# A minibinder at the tryptophan loop of pyridoxamine 5'-phosphate oxidase

A tryptophan in a surface loop is the landmark of this site on Streptomyces pyridoxamine 5'-phosphate oxidase. Beside it run largely nonpolar strands, with arginines nearby. The 80-residue minibinder covers this surface with its first two helices and the loop that follows them. All structures here are models, and every effect on binding comes from calculation rather than experiment.

Target sequence: MYPNDGFRELDRQECLRLLAKVPVGRIVHTRQALPAVLPLNFSLDGDGAVLLRTSAASELVRAIDGSVVAFEADEVDAVAHSGWSVVVTGSAAVVTDPVERERLTRTGPRSWVTSPEEVFVRIEPELVTGRALMGGRTLRGLDPSR

Starting binder: MTDQEEYNERVGSAMLRPLASMIAEMLESGNVDAAYQSIREAFDHTPTEGFSPEQLREYRSLRARLDREYARYLRRKRRR

Backbone model:
């Protein structure tokens, strides 16, 4: 099957592999009945959950804890006319278990800013969807055998 | 450069790109007032302590551009 100049849908494994290649995505949530979008650094847990590390005092944390959110990351190569976009949709929750907090301090996202009261937020990968625009080149992070 | 310093530089560059894109799309939105509020909140909630001095200057420049574009929009809106 030859790729076309449009896009193809990515399976879950491809989506997670692409997400692992970039350090920043954007969270989409509802604030005061309006959509809100905020760029955030992130990492993936071993099961594909999105992990955020941010200030406990953040208004974002209060807005998303216990809510279903979407987290989107993408990459565009304008020279190759190619790119990808992946969305992880699921429940967001502040990590409160001390054992998990300690594990994530070692293995989770690095602190981009130093804060004395950082928390981790976990977004469950309840739905993972993605699309790739296939130009004349293989997208960064995609399997060349596509 | 340490692994942390390299990470901070990479994250800082990656943070500035979506902020710039949101500004570029503000006037083409279906609701410019709501878009401005959303973008301003994104700037307000973006941590800046990890930015290099050059990146912080770019962040401030983008914030000023957002406010200028919105002020220009408001002047046009009042003229009708």
């Amino acid at each position: 099957m030859y790729p076309n100049d449009g896009f193809r849908e990515l399976d879950r494994q491809e989506c997670l592999r692409l997400l692992a290649k970039v350090p920043v995505g954007r969270i989409v949530h509802t604030r005061q009945a309006l959509p809100a979008v905020l760029p955030l650094n992130f990492s993936l847990d071993g099961d594909g959950a999105v992990l955020l590390r941010t200030s406990a005092a953040s208004e974002l944390v209060r807005a998303i804890d216990g809510s279903v959110v979407a987290f989107e990351a993408d990459e565009v190569d304008a020279v190759a006319h190619s790119g990808w976009s992946v969305v992880v949709t699921g429940s967001a929750a502040v990590v409160t278990d001390p054992v998990e907090r300690e594990r994530l301090t070692r293995t989770g996202p690095r602190s981009w800013v130093t804060s004395p009261e950082e928390v981790f937020v976990r977004i469950e990968p309840e739905l993972v969807t993605g699309r790739a625009l296939m130009g004349g080149r293989t997208l960064r992070g995609l399997d060349p055998s596509r | 450069m340490t692994d942390q310093e390299e990470y901070n530089e990479r994250v800082g560059s990656a943070m500035l790109r979506p902020l710039a894109s949101m500004i570029a799309e503000m006037l083409e939105s279906g609701n410019v007032d709501a878009a401005y509020q959303s973008i301003r909140e994104a700037f307000d909630h973006t941590p800046t302590e990890g930015f290099s001095p050059e990146q912080l200057r770019e962040y401030r420049s983008l914030r000023a551009r957002l406010d200028r574009e919105y002020a220009r929009y408001l002047r046009r809106k009042r003229r009708r």

Each step makes replacements in the binder and is compared with the current lead, initially the starting design.

## The outer contacts of the binder

The first step, R10→M with G50→W, is predicted to impair binding. Binder R10 originally hydrogen-bonds to the backbone of target K21 and rests against P23, while G50 grazes target W112. Methionine cannot donate that bond, but the variant has no reliable modelled placement, so the cause is uncertain.

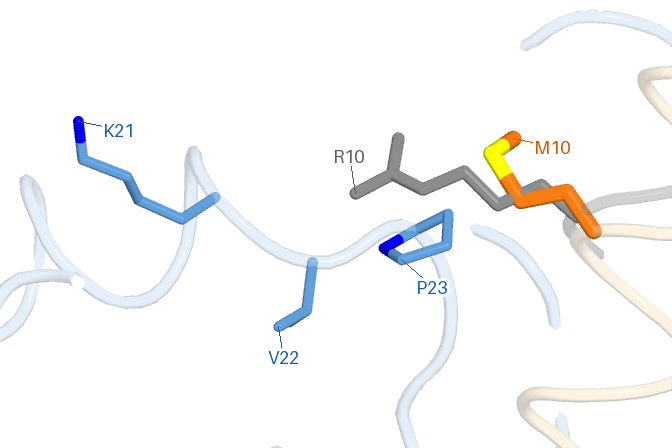
R10→M near target K21, V22 and P23, with the old side chain gray, the new one orange and target residues blue. These views use one predicted model apiece and draw its polar contacts as dashes; the description keeps to bonds found in a majority of the models.

With Y7→L, T46→V and E49→G, predicted binding is weaker. Leucine lacks the hydroxyl of Y7, which bonds to target N41 and lies against R110 and W112. Glycine removes the side chain touching target V113, and T46 only brushes target L38. The model cannot place this variant with confidence either.

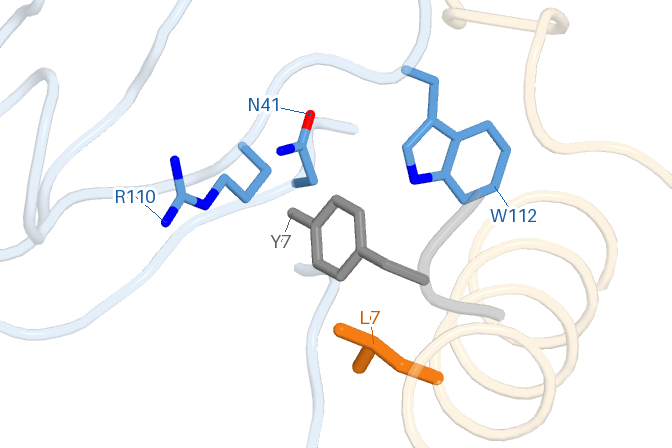
Y7→L beside target N41, R110 and W112.

The modelled interface deteriorates with Y7→D and S38→D. Acids replace both the aromatic ring and a serine skimming target P35, A36 and V37. Charge may suit these spots poorly, though an uncertain pose leaves that untested.

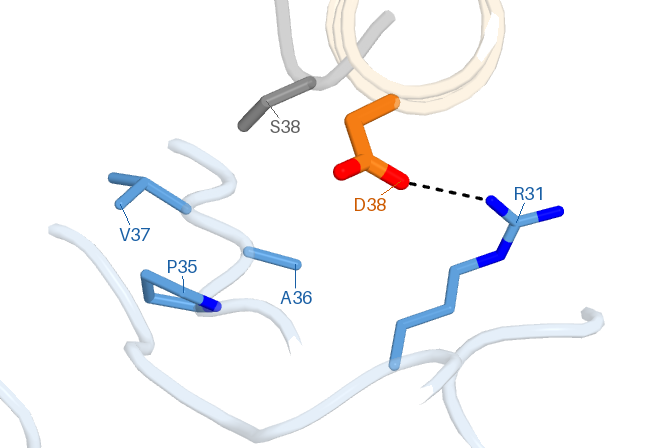
S38→D near target R31, P35, A36 and V37.

## The surface around target P39

P18→A together with V32→I makes predicted binding much stronger. Binder P18 touches target P39, whereas A18 also reaches R26. Binder M22 gains contact with both, and binder E25 forms a salt bridge with R26. Removing a mid-helix proline plausibly lets the helix settle, although I32, which has no lasting target contact, could contribute. This design becomes the current lead.

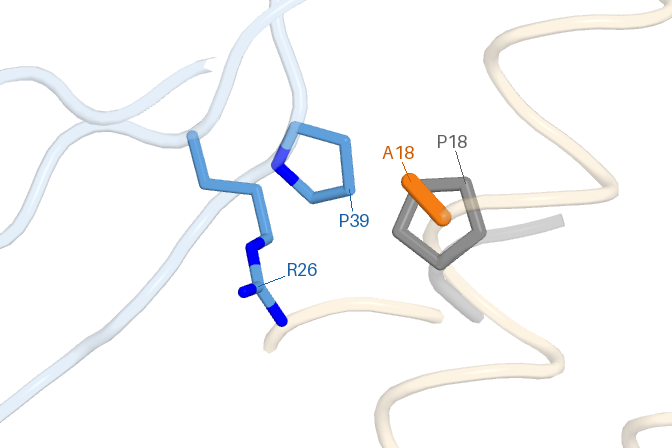
P18→A beside target R26 and P39.

Next come N8→Q, R10→Y and A18→I, and the modelled interface deteriorates sharply. Q8 loses the backbone hydrogen bond to target W112, while Y10 gains a bond to the backbone of target K21. I18 reaches further, to target V24 and G25, but binder M22 leaves R26 and P39. The branched side chain may be propping the helix away.

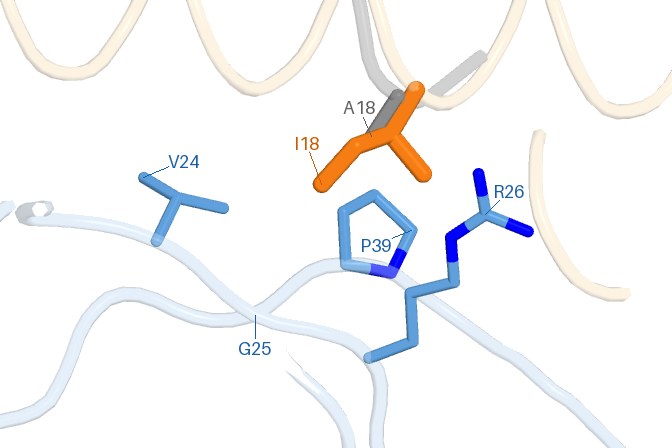
A18→I among target V24, G25, R26 and P39.

T46→I alone is predicted to improve binding. Threonine only brushes target L38 and P39, while isoleucine lies against P39 and W112. A larger nonpolar side chain probably fills the space between strand and loop, outweighing lost contacts such as binder N8's backbone bond to W112. The current lead now includes I46.

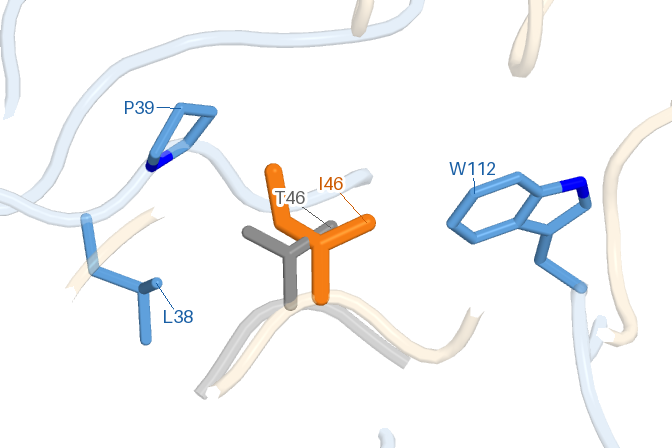
T46→I with target L38, P39 and W112.

## Helix 1 between target R110 and R26

Predicted binding is essentially unchanged by D3→E and E28→V. Position 3 trades a backbone hydrogen bond for a salt bridge with target R110, perhaps an even exchange, and position 28 stays clear of the target. Neither replacement is kept.

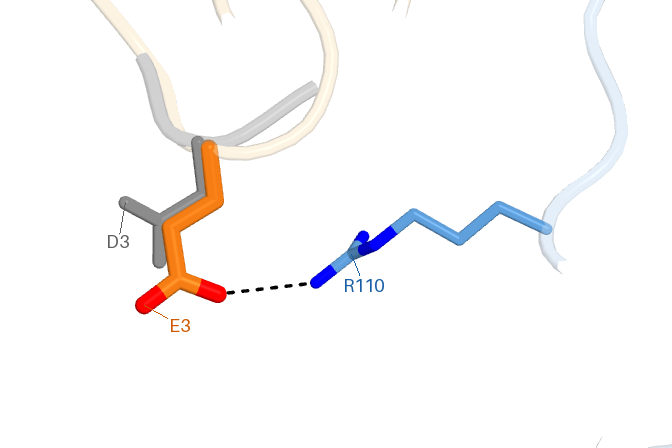
D3→E beside target R110.

Y7→R with S38→G is predicted to impair binding severely. Tyrosine's bonds to target N41 and the R110 backbone disappear, and the new arginine puts positive charge next to R110, where repulsion is likely. Binder D3 and Q4 lose their bonds to that loop too, and G38 gives up serine's bond to the backbone of target V37.

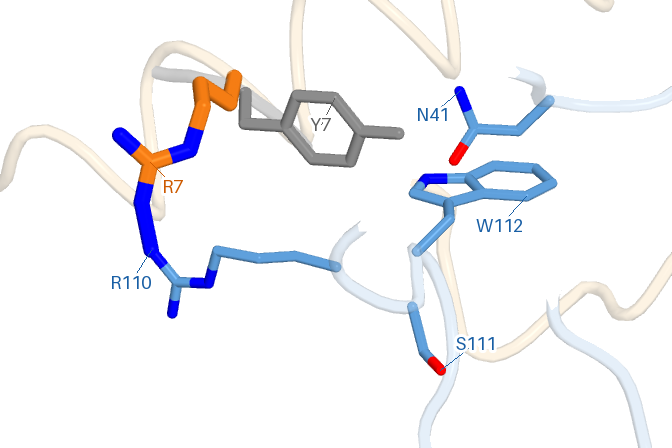
Y7→R near target N41, R110, S111 and W112.

After A20→R and M22→L, predicted binding is weaker. Position 20 makes no lasting contact either way. Leucine keeps target V37 and P39 but misses R26, suggesting that methionine's longer, flexible chain spans this patch better.

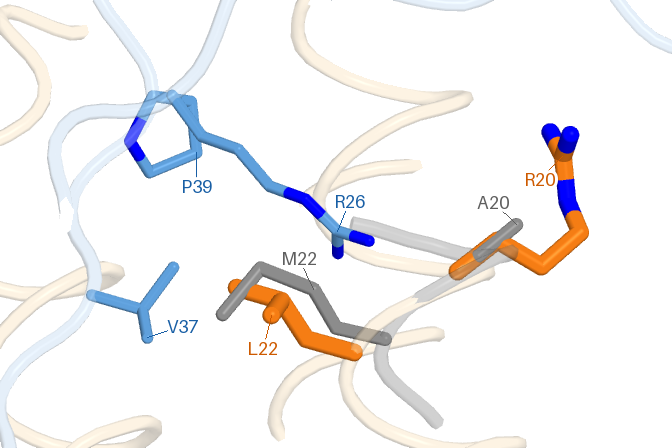
M22→L and A20→R, with target R26, V37 and P39.

The modelled interface deteriorates markedly with A18→R, G50→Q and F51→V. R18 forms a salt bridge with target D74, but sits close to the like-charged R26, which binder M22 no longer touches. In the binder loop, Q50 contacts target W112 and T114 but loses glycine's backbone bond, and V51 hardly reaches the tryptophan that phenylalanine lay against. Any of these losses could matter.

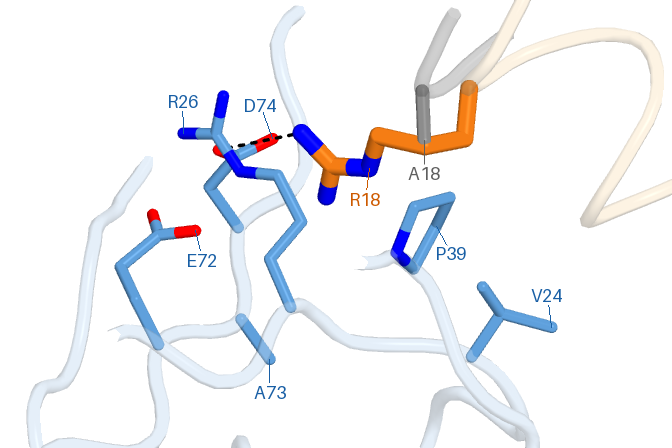
A18→R with target V24, R26, P39, E72, A73 and D74.

## Both sides of the target's W112 loop

Y7→V, E28→V and E49→F leave predicted binding much weaker. V7 still touches target R110 but cannot make tyrosine's hydrogen bonds. F49 loses contact with target V113, and binder I46 and G50 lose their interactions with W112. V28 again stays off the target, so the other replacements are likelier causes.

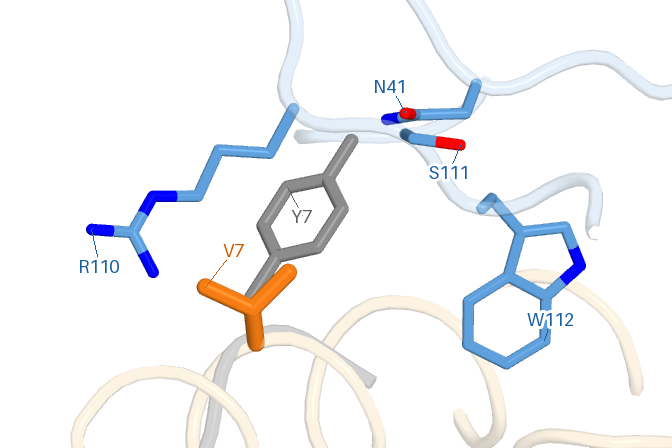
Y7→V near target N41, R110, S111 and W112.

The combination Q4→E, L19→I and E49→W is predicted to impair binding. W49 touches target V113 as glutamate does, and I19 sheds a marginal contact with target P39. E4 loses the bond to the backbone of target S111, plausibly because glutamate lacks glutamine's amide donor. Binder D3 and Y7 also lose bonds to target R110.

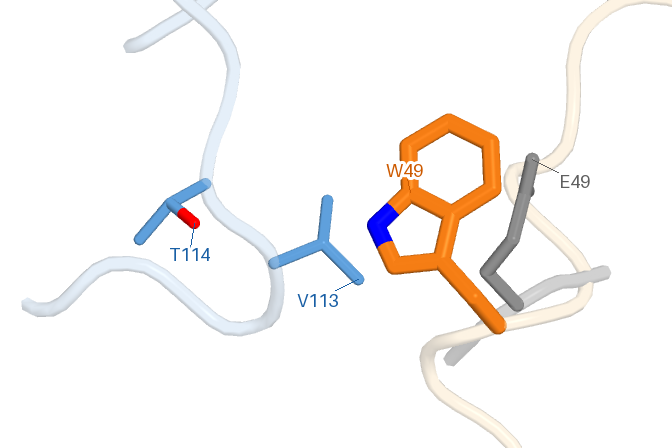
E49→W beside target V113 and T114.

## The target strands and the adjoining loop

With S13→A, A14→G and H45→E, the modelled interface improves. Position 13 stays off the target, and G14 retains only a trace of alanine's contact with target P23 and V24. H45 grazes target L38 and E59, whereas E45 grazes L38 and R31, possibly a better charge match. Binder N8 regains its backbone bond to target W112. These contacts do not clearly explain the gain, and all three replacements enter the current lead.

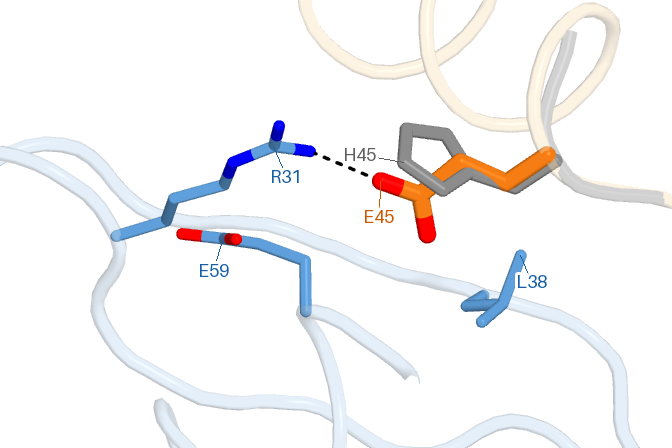
H45→E near target R31, L38 and E59.

Predicted binding is far weaker with D3→E, G14→A and M15→F. E3 again pairs with target R110, and A14 recovers P23 and V24. F15 keeps methionine's contacts with target V24, P39, L40 and W112 and adds N41. However, binder V11 leaves V24, and binder A18 and M22 leave R26. The rigid ring may lift the helix, though its effect is not isolated.

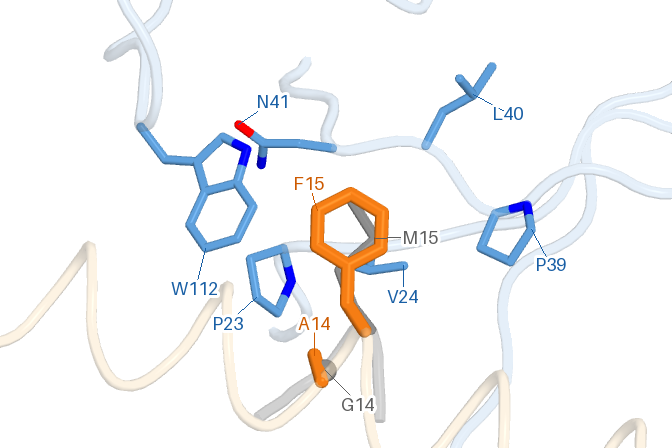
M15→F and G14→A with target P23, V24, P39, L40, N41 and W112.

The step S38→W, G50→W and F51→M is predicted to impair binding. W38 lies against target P35 and A36, bonding to the backbone of P35 instead of V37. W50 touches target W112 without glycine's backbone bond, and M51 scarcely reaches it. The added bulk apparently fails to compensate for the loop's original fit.

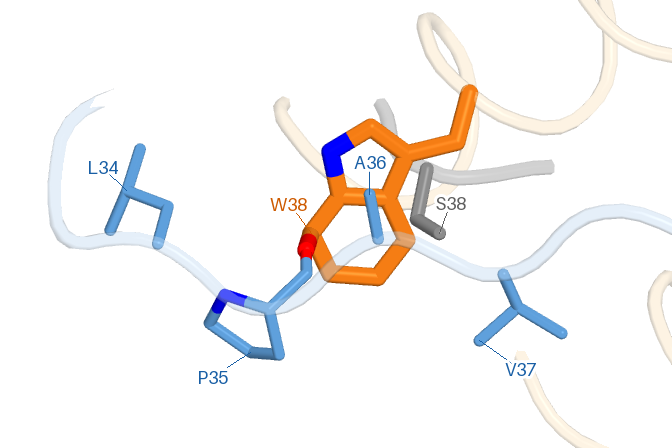
S38→W beside target L34, P35, A36 and V37.

The modelled interface deteriorates when Q4→W accompanies M22→Q. W4 only skims target R110 and S111, losing the hydrogen bond to the latter's backbone. Q22 keeps target R26 and V37 but loses P39, whose nonpolar ring probably suits methionine better than an amide.

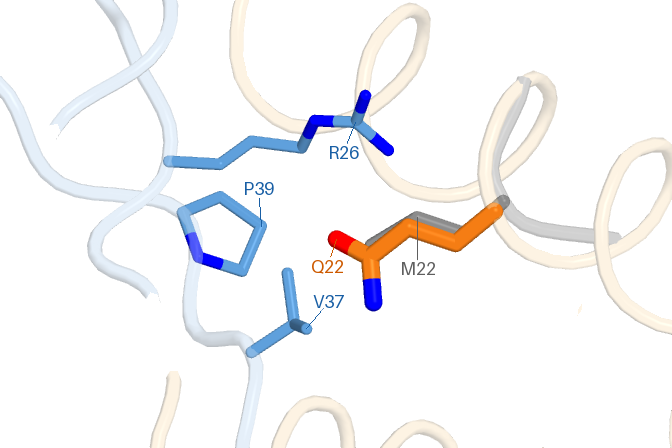
M22→Q near target R26, V37 and P39.

A18→S, E45→M and G50→R give weaker predicted binding. S18 keeps alanine's contacts, M45 settles against target L38, and R50 bonds to target T114 and the W112 backbone. Meanwhile binder N8 loses its bond to W112, I46 leaves that residue, and Q4 loses its bond to target S111. The new bonds seem to come at the expense of the surrounding fit.

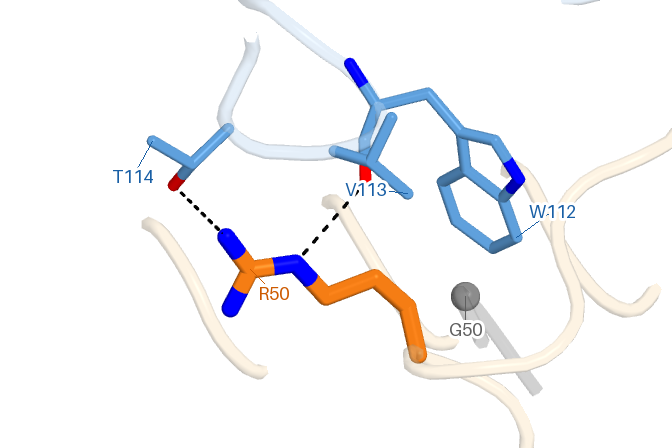
G50→R with target W112, V113 and T114.

S38→A on its own leaves predicted binding about the same. Alanine only brushes target P35 and V37, so serine's hydrogen bond to the V37 backbone appears dispensable. The current lead retains serine.

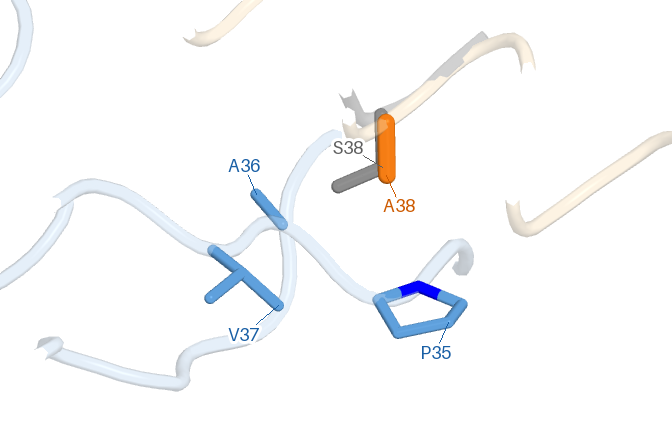
S38→A beside target P35, A36 and V37.

## The whole interface

The best design carries S13→A, A14→G, P18→A, V32→I, H45→E and T46→I. Its predicted binding is much stronger than that of the starting design, and its interface is modelled with confidence.

Final binder: MTDQEEYNERVGAGMLRALASMIAEMLESGNIDAAYQSIREAFDEIPTEGFSPEQLREYRSLRARLDREYARYLRRKRRR

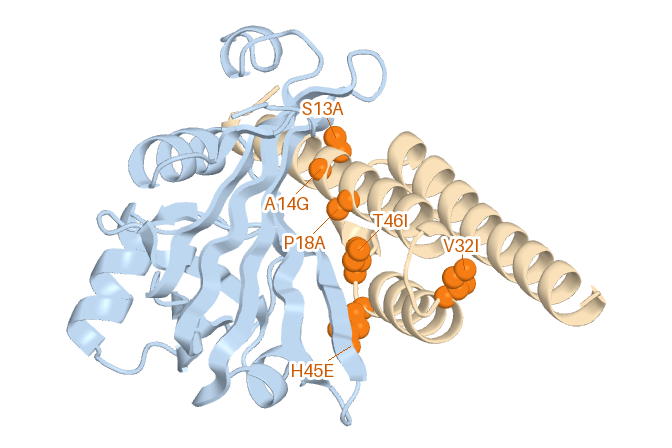
The final complex, with the target pale blue, the binder pale orange and side chains that differ from the start as orange spheres.

The predictions favor a close nonpolar fit around target P39 and W112. Binder I46 and M15 each touch both, with V11, P47 and F51 also against the tryptophan. Isoleucine at 46 is the only gain traced to a single replacement, so the other preferences are inferences from combined changes.

Along binder helix 1, the models favor alanine at 18 and flexible methionines at 15 and 22, with E25 pairing with target R26. Near the target loop they favor an aromatic hydrogen-bond donor at 7, glutamine at 4 and glycine at 50. Binder positions 3, 28 and 38 appear to tolerate the modest changes E3, V28 and A38.

The features to avoid, on these predictions, are proline or bulk at 18, a ring at 15, loss of the ring at 7 or 51, and positive charge beside target R26 or R110. Extra contacts at one position are poor evidence of better predicted binding when neighboring residues lose theirs.